Nanobody variants against a DUF6876 domain-containing protein

The target is a DUF6876 domain-containing protein from Cyanophyceae.

Target sequence: MKTPQEIASELNQFYGSATLYKHWLGLKYTEGIQYLAQEANCYWLLDAIASHQTKNLLLNPKLREFQIWHLRVQENSGILICEWDTNQEVLRQEIKYTDFPLSHIKLYLVEKVLMLPNEY

Starting nanobody, numbered sequentially rather than by an antibody scheme: QVQLVESGGGMVQPGGSLRLSCAASGFTFSKDLISWVRRAPGKGPEWVSTINGSGDFKDYADSVKGRFTISRDNAKNTLYLQMNSLKPEDTALYYCAKIEISGDRMEKYWGQGTQVTVSS

Predicted structure:
Amino acid sequence: MKTPQEIASELNQFYGSATLYKHWLGLKYTEGIQYLAQEANCYWLLDAIASHQTKNLLLNPKLREFQIWHLRVQENSGILICEWDTNQEVLRQEIKYTDFPLSHIKLYLVEKVLMLPNEY
Amino acid sequence: QVQLVESGGGMVQPGGSLRLSCAASGFTFSKDLISWVRRAPGKGPEWVSTINGSGDFKDYADSVKGRFTISRDNAKNTLYLQMNSLKPEDTALYYCAKIEISGDRMEKYWGQGTQVTVSS
Repeated sequence: MKTPQEIASELNQFYGSATLYKHWLGLKYTEGIQYLAQEANCYWLLDAIASHQTKNLLLNPKLREFQIWHLRVQENSGILICEWDTNQEVLRQEIKYTDFPLSHIKLYLVEKVLMLPNEY
Repeated sequence: QVQLVESGGGMVQPGGSLRLSCAASGFTFSKDLISWVRRAPGKGPEWVSTINGSGDFKDYADSVKGRFTISRDNAKNTLYLQMNSLKPEDTALYYCAKIEISGDRMEKYWGQGTQVTVSS
């Protein structure tokens, strides 16, 4: 099993994606997100982000085009946050238990495609 | 056809400053997220910074936060990167980049890059 440092280092190797994978709730995601989901055992994170793509969230036109997602983990719990602008949190979900190996990860959702910032 | 042309690179001593420019054409510049990406010798691409179409959202890699500032001038279709407090590890070929998403395809466009060399 890879260490957190190995996973973080390998995530920096993803700087684009030709192939997009499909989540069953309609979200698409890149090769780097596929790698993250497999190596960090975090398909639940993709599920959570996809489940939030609702009519109410998408009333904001900026969120239809671009969303920033943060997962912050301290010990064995975490907070999942969506932002549309600096200091403009629009959604927060407590994660009561997670073994996600990194203390923080930032993801972009661009036109319904979830990706690492490096892949933009 | 998307075209991105970088300029403003050069040789500078540690602690110095440079301002990079990226001239854009062939797309609606004012509506698109655009990134700066760099490639150091012997390494793969590294994401540096992203700015949204209006310029009110700006994001940076941890390694450059507080030193680099991304900006755009939509009237001139030009993206900028102001680099201050430069370090030898900032030596790289710098590109501006954007993606386009069409169906299940994701394509990344970038220019030829502009060289930044930081050495005493």

All structures and changes in binding described here are predictions, not measurements.

Does G103Q give stronger binding than the starting design, the first parent? Binder G103, in CDR3, hydrogen-bonds through its backbone to target K28.

Result: No, predicted binding weakens, and the parent stays. The glutamine cannot be placed reliably, so contacts offer no explanation. The loop may need glycine's small size or flexibility.

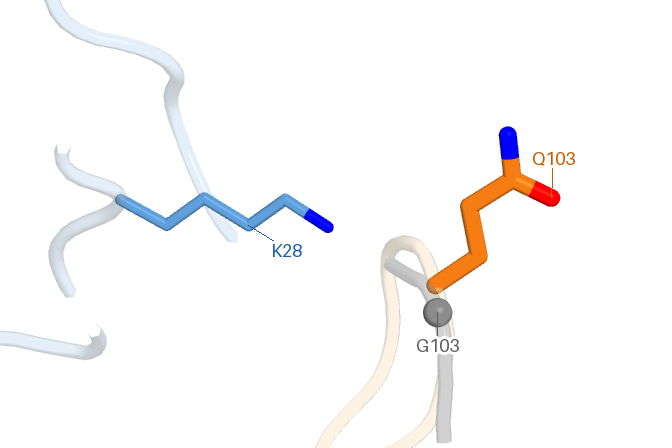
G103Q beside target K28, with the old side chain gray, the new one orange and target residues blue. The close-ups each come from a single predicted structure, whose polar contacts are dashed; the text counts only contacts that most of the models share.

Is G53R a mutation that raises affinity? Binder G53, in CDR2, makes no lasting contact with the target.

Result: Yes, predicted affinity improves, and this design becomes the parent. R53 lies against target E65 and forms a salt bridge with it, which probably explains the gain. Binder D56 also no longer sits near the like charge of target D85.

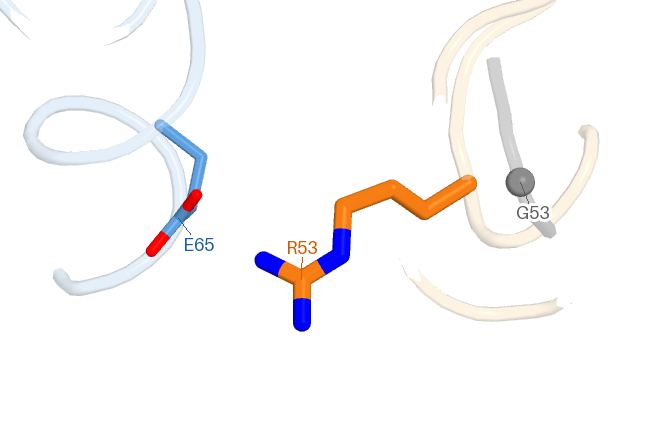
G53R with target E65.

What would you expect from S35I? Binder S35, in CDR1, only grazes target Y120.

Result: Expect much weaker binding, so serine stays. The modelled isoleucine has no dependable position, which leaves the cause uncertain. A branched side chain may be too bulky here.

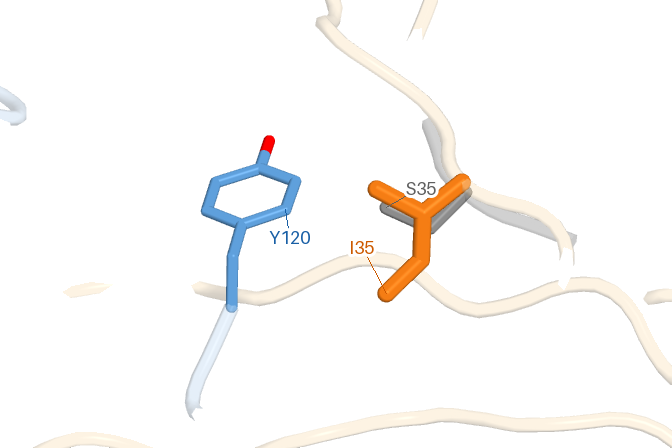
S35I with target Y120.

How would binding shift with I99L? Binder I99, in CDR3, rests against target M115 and Y120.

Result: It is predicted to weaken, and the parent is kept. Leucine reaches the same two residues, but binder M106 loses its contact with target G16 and its backbone hydrogen bond to target A18. Moving the side chain's branch point may disturb the rest of CDR3.

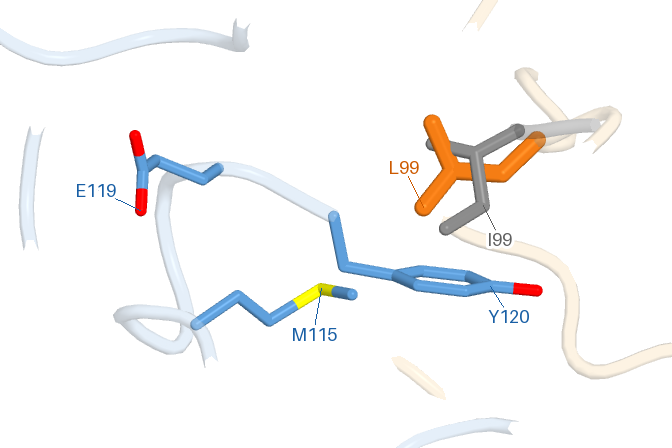
I99L with target M115, E119 and Y120.

Does S35E strengthen binding over the parent? It puts an acidic side chain in place of the CDR1 serine that brushes target Y120.

Result: No, computed binding weakens, and the mutation is dropped. Binder E35 and T50 now press against target Y120, but binder L33 loses its backbone hydrogen bond to that residue. As with isoleucine, a larger side chain may crowd the site.

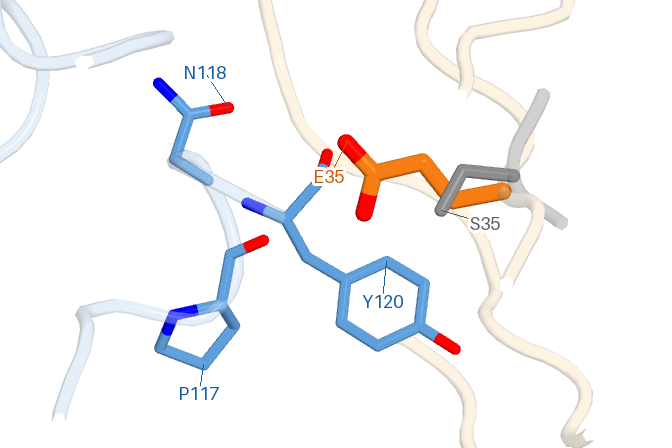
S35E with target P117, N118 and Y120.

Is R53K a gain in affinity? Binder R53, in CDR2, lies against target E65 and pairs with its charge.

Result: No, predicted affinity is about the same, and arginine stays. Lysine keeps both the packing and the salt bridge, suggesting that either long, positive side chain serves.

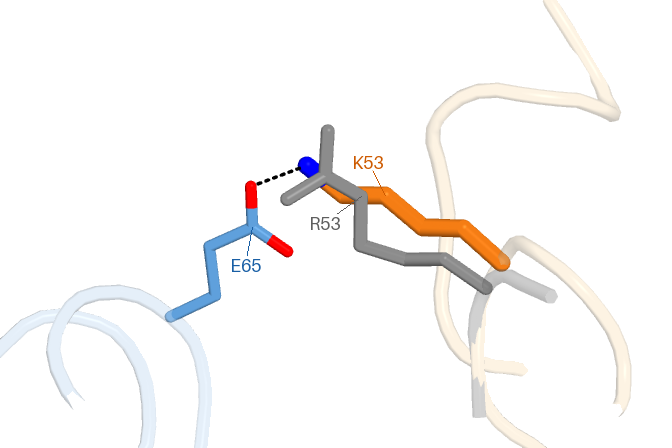
R53K with target E65.

What would you expect if the binder carried D32Y? Binder D32, in CDR1, has only marginal contact with target Y120.

Result: Expect much stronger binding, and this design becomes the parent. The tyrosine itself still hardly meets Y120, so its direct contacts do not explain the gain. Elsewhere, binder S35 gains a hydrogen bond to the Y120 backbone and binder W110 settles against target Y15, while binder M106 leaves target G16. The tyrosine may help by shaping the binder's loops.

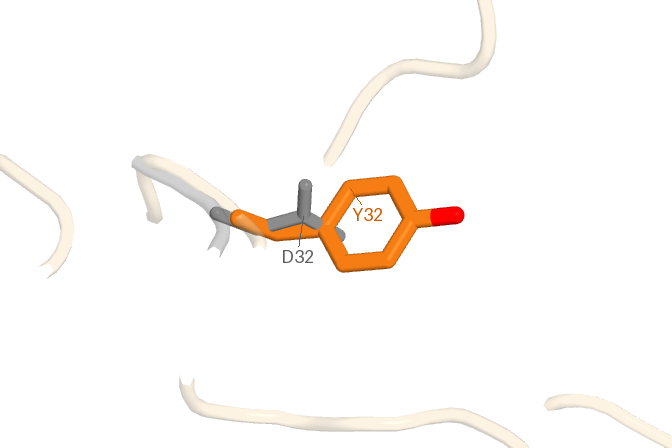
D32Y, with no target residue close enough to be drawn.

How would binding shift with Y32S? Binder Y32, in CDR1, only skims target Y120.

Result: It is predicted to weaken greatly, so tyrosine stays. Serine has no stable target contact, and the hydrogen bond from binder S35 to Y120 disappears. Removing aspartate's charge therefore seems insufficient to explain the earlier gain, which probably depends on tyrosine's bulk or ring.

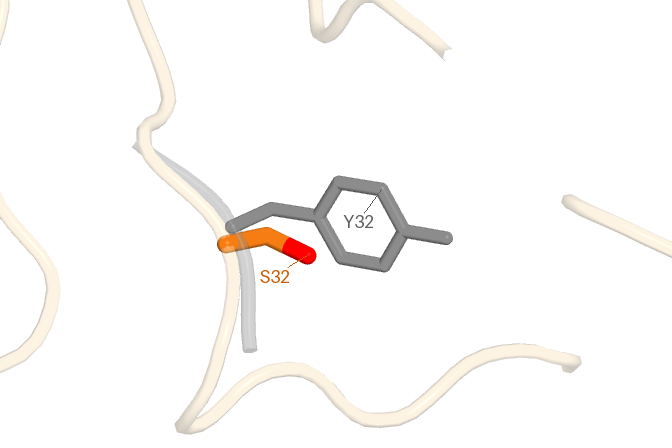
Y32S, with no target residue near enough to show.

Does K108I bring stronger binding than the parent's? Binder K108, in CDR3, hydrogen-bonds to the backbone of target Y15, N118 and Y120, and also leans on Y120.

Result: No, modelled binding weakens sharply, and lysine is kept. Isoleucine touches only target G16, and binder M106 loses its backbone hydrogen bond to target A18. The likely problem is that a hydrocarbon side chain cannot donate hydrogen bonds to backbone oxygens.

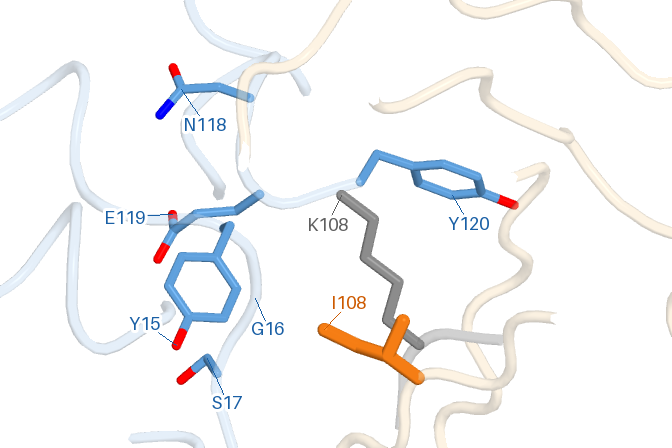
K108I with target Y15, G16, S17, N118, E119 and Y120.

Is F57R an affinity-raising mutation? Binder F57, in CDR2, nestles against target F66, I68, W84 and D85.

Result: Yes, computed affinity improves, and this design becomes the parent. Arginine still lies against F66 and W84, and adds hydrogen bonds to the backbone of target K62, F66 and W84. Its long stem apparently preserves enough packing while its tip reaches polar groups that phenylalanine cannot bond with.

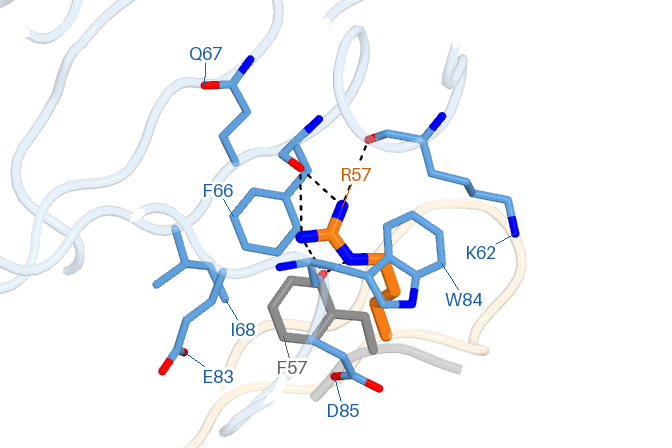
F57R with target K62, F66, Q67, I68, E83, W84 and D85.

What would you expect from I99V? This shortens the CDR3 isoleucine that contacts target M115 and Y120.

Result: Expect roughly unchanged binding, and the parent stays. Valine keeps Y120 and gives up M115 at little apparent cost. Valine and isoleucine both branch next to the backbone, unlike leucine, so shape may matter more than reach.

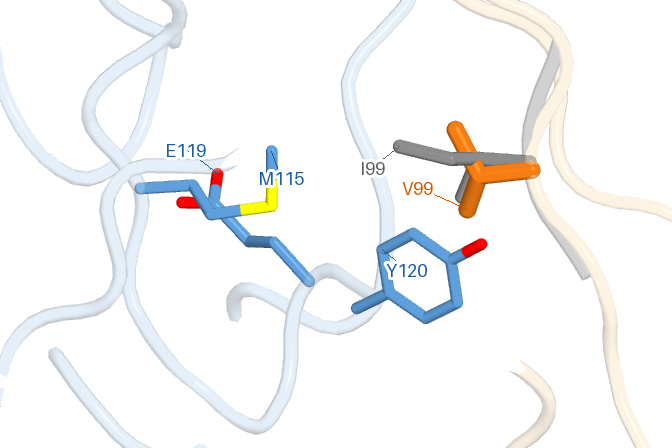
I99V with target M115, E119 and Y120.

How would binding shift if the binder took on L33I? Binder L33, in CDR1, sits against target E65, F66, V110 and Y120, and its backbone hydrogen-bonds to Y120.

Result: It is predicted to stay about level, and leucine is retained. Isoleucine makes all the same contacts, so a similarly sized hydrophobic residue seems to fit equally well.

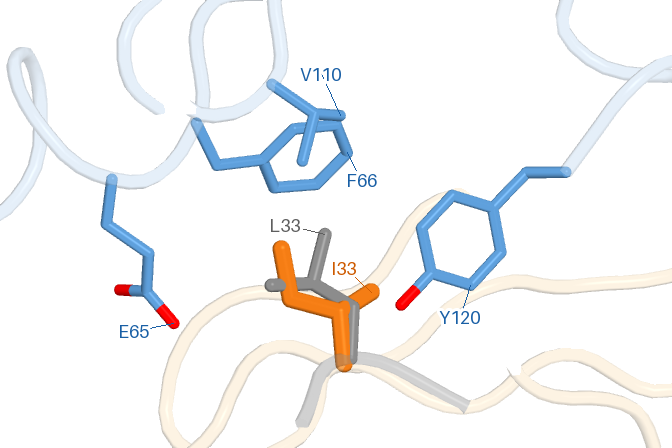
L33I with target E65, F66, V110 and Y120.

Does K98T make binding stronger than the parent's? Binder K98, in CDR3, scarcely reaches target Y120.

Result: No, predicted binding roughly matches that of the parent, which stays. Threonine makes just as little contact, suggesting that neither side chain contributes much directly.

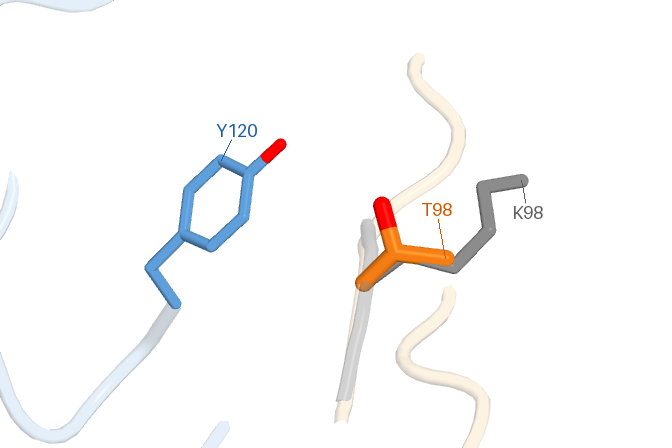
K98T with target Y120.

Is D56W a gain in affinity? Binder D56, in CDR2, forms a salt bridge with target K62.

Result: No, modelled affinity is essentially unchanged, and aspartate stays. Tryptophan trades the salt bridge for packing against target K62, W84 and D85. Binder R57 gains a salt bridge with target E83 and contact with D85, but loses its hydrogen bonds to the backbone of target K62 and F66. The gains and losses plausibly cancel.

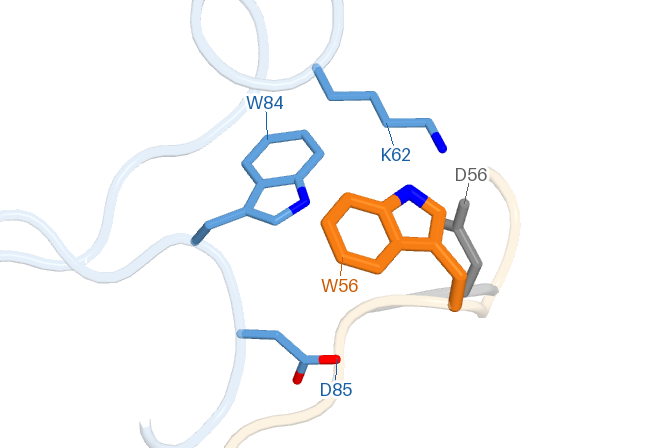
D56W with target K62, W84 and D85.

What would you expect from L33W? The CDR1 leucine contacts target E65, F66, V110 and Y120, with a backbone hydrogen bond to Y120.

Result: Expect much weaker binding, so the parent is kept. Tryptophan adds a hydrogen bond to E65 but loses V110. Binder S35 and R53 lose hydrogen bonds to target Y120 and E65, respectively, and binder D59 no longer rests against target K106. Binder T50 and D59 pick up other contacts, but the large ring probably pushes the surrounding interface out of fit.

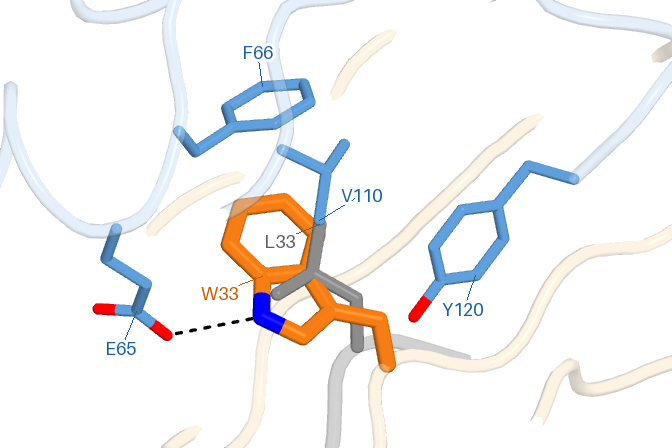
L33W with target E65, F66, V110 and Y120.

How would binding shift with K108Y? The CDR3 lysine lies against target Y120 and hydrogen-bonds to the target backbone at Y15, N118 and Y120.

Result: It is predicted to weaken greatly, and lysine stays. The new tyrosine contacts target G16, E119 and Y120 and bonds to the target backbone at S17 and E119 instead. Among other shifts, binder S35 and W47 lose hydrogen bonds to target Y120 and N118, respectively. Together with K108I, this suggests that the site favors lysine's charged tip, which can serve three oxygens at once.

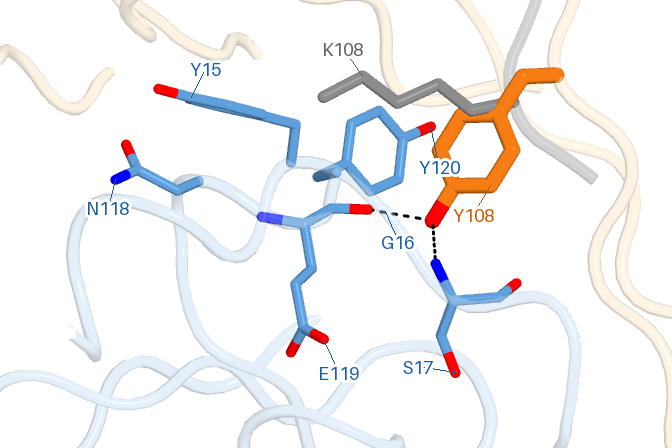
K108Y with target Y15, G16, S17, N118, E119 and Y120.

The best design overall is G53R+D32Y+F57R. It is predicted to bind far better than the start, and its interface is modelled with confidence.

Its sequence: QVQLVESGGGMVQPGGSLRLSCAASGFTFSKYLISWVRRAPGKGPEWVSTINRSGDRKDYADSVKGRFTISRDNAKNTLYLQMNSLKPEDTALYYCAKIEISGDRMEKYWGQGTQVTVSS

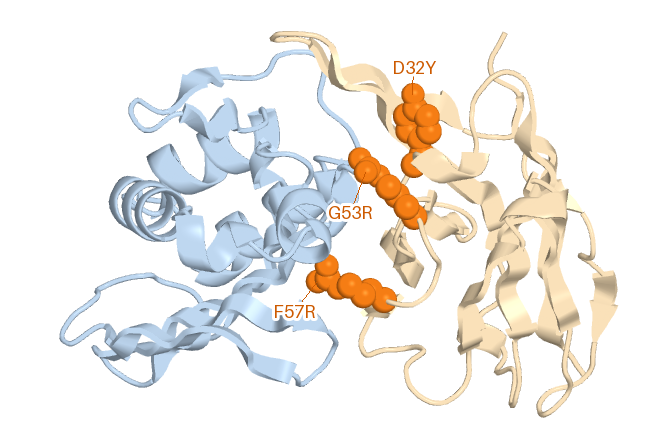
The whole final complex, with the target pale blue, the binder pale orange and the side chains that differ from the start as orange spheres.

The predictions favor a binder that fits closely around target Y120. That means a medium-sized hydrophobic residue at binder position 33, a small serine at 35, isoleucine or valine at 99, and lysine at 108 to bond with the target backbone. Tyrosine at 32 is strongly favored, apparently for an indirect role. In CDR2, they favor arginine or lysine at 53, opposite target E65, and arginine at 57 for both packing and hydrogen bonds. Salt bridges from binder D59 to target K106 and from binder D104 to target K22 and K28 also appear in the model, though no mutation tests them.

Binder positions 56 and 98 each tolerate the one replacement tried, without predicted gain. The predictions argue against extra bulk at 33 or 35, leucine at 99, glutamine in place of G103, aspartate or serine at 32, and a hydrophobic or aromatic replacement for K108. Added contacts seem to be of little use when they cost the hydrogen bonds around target Y120.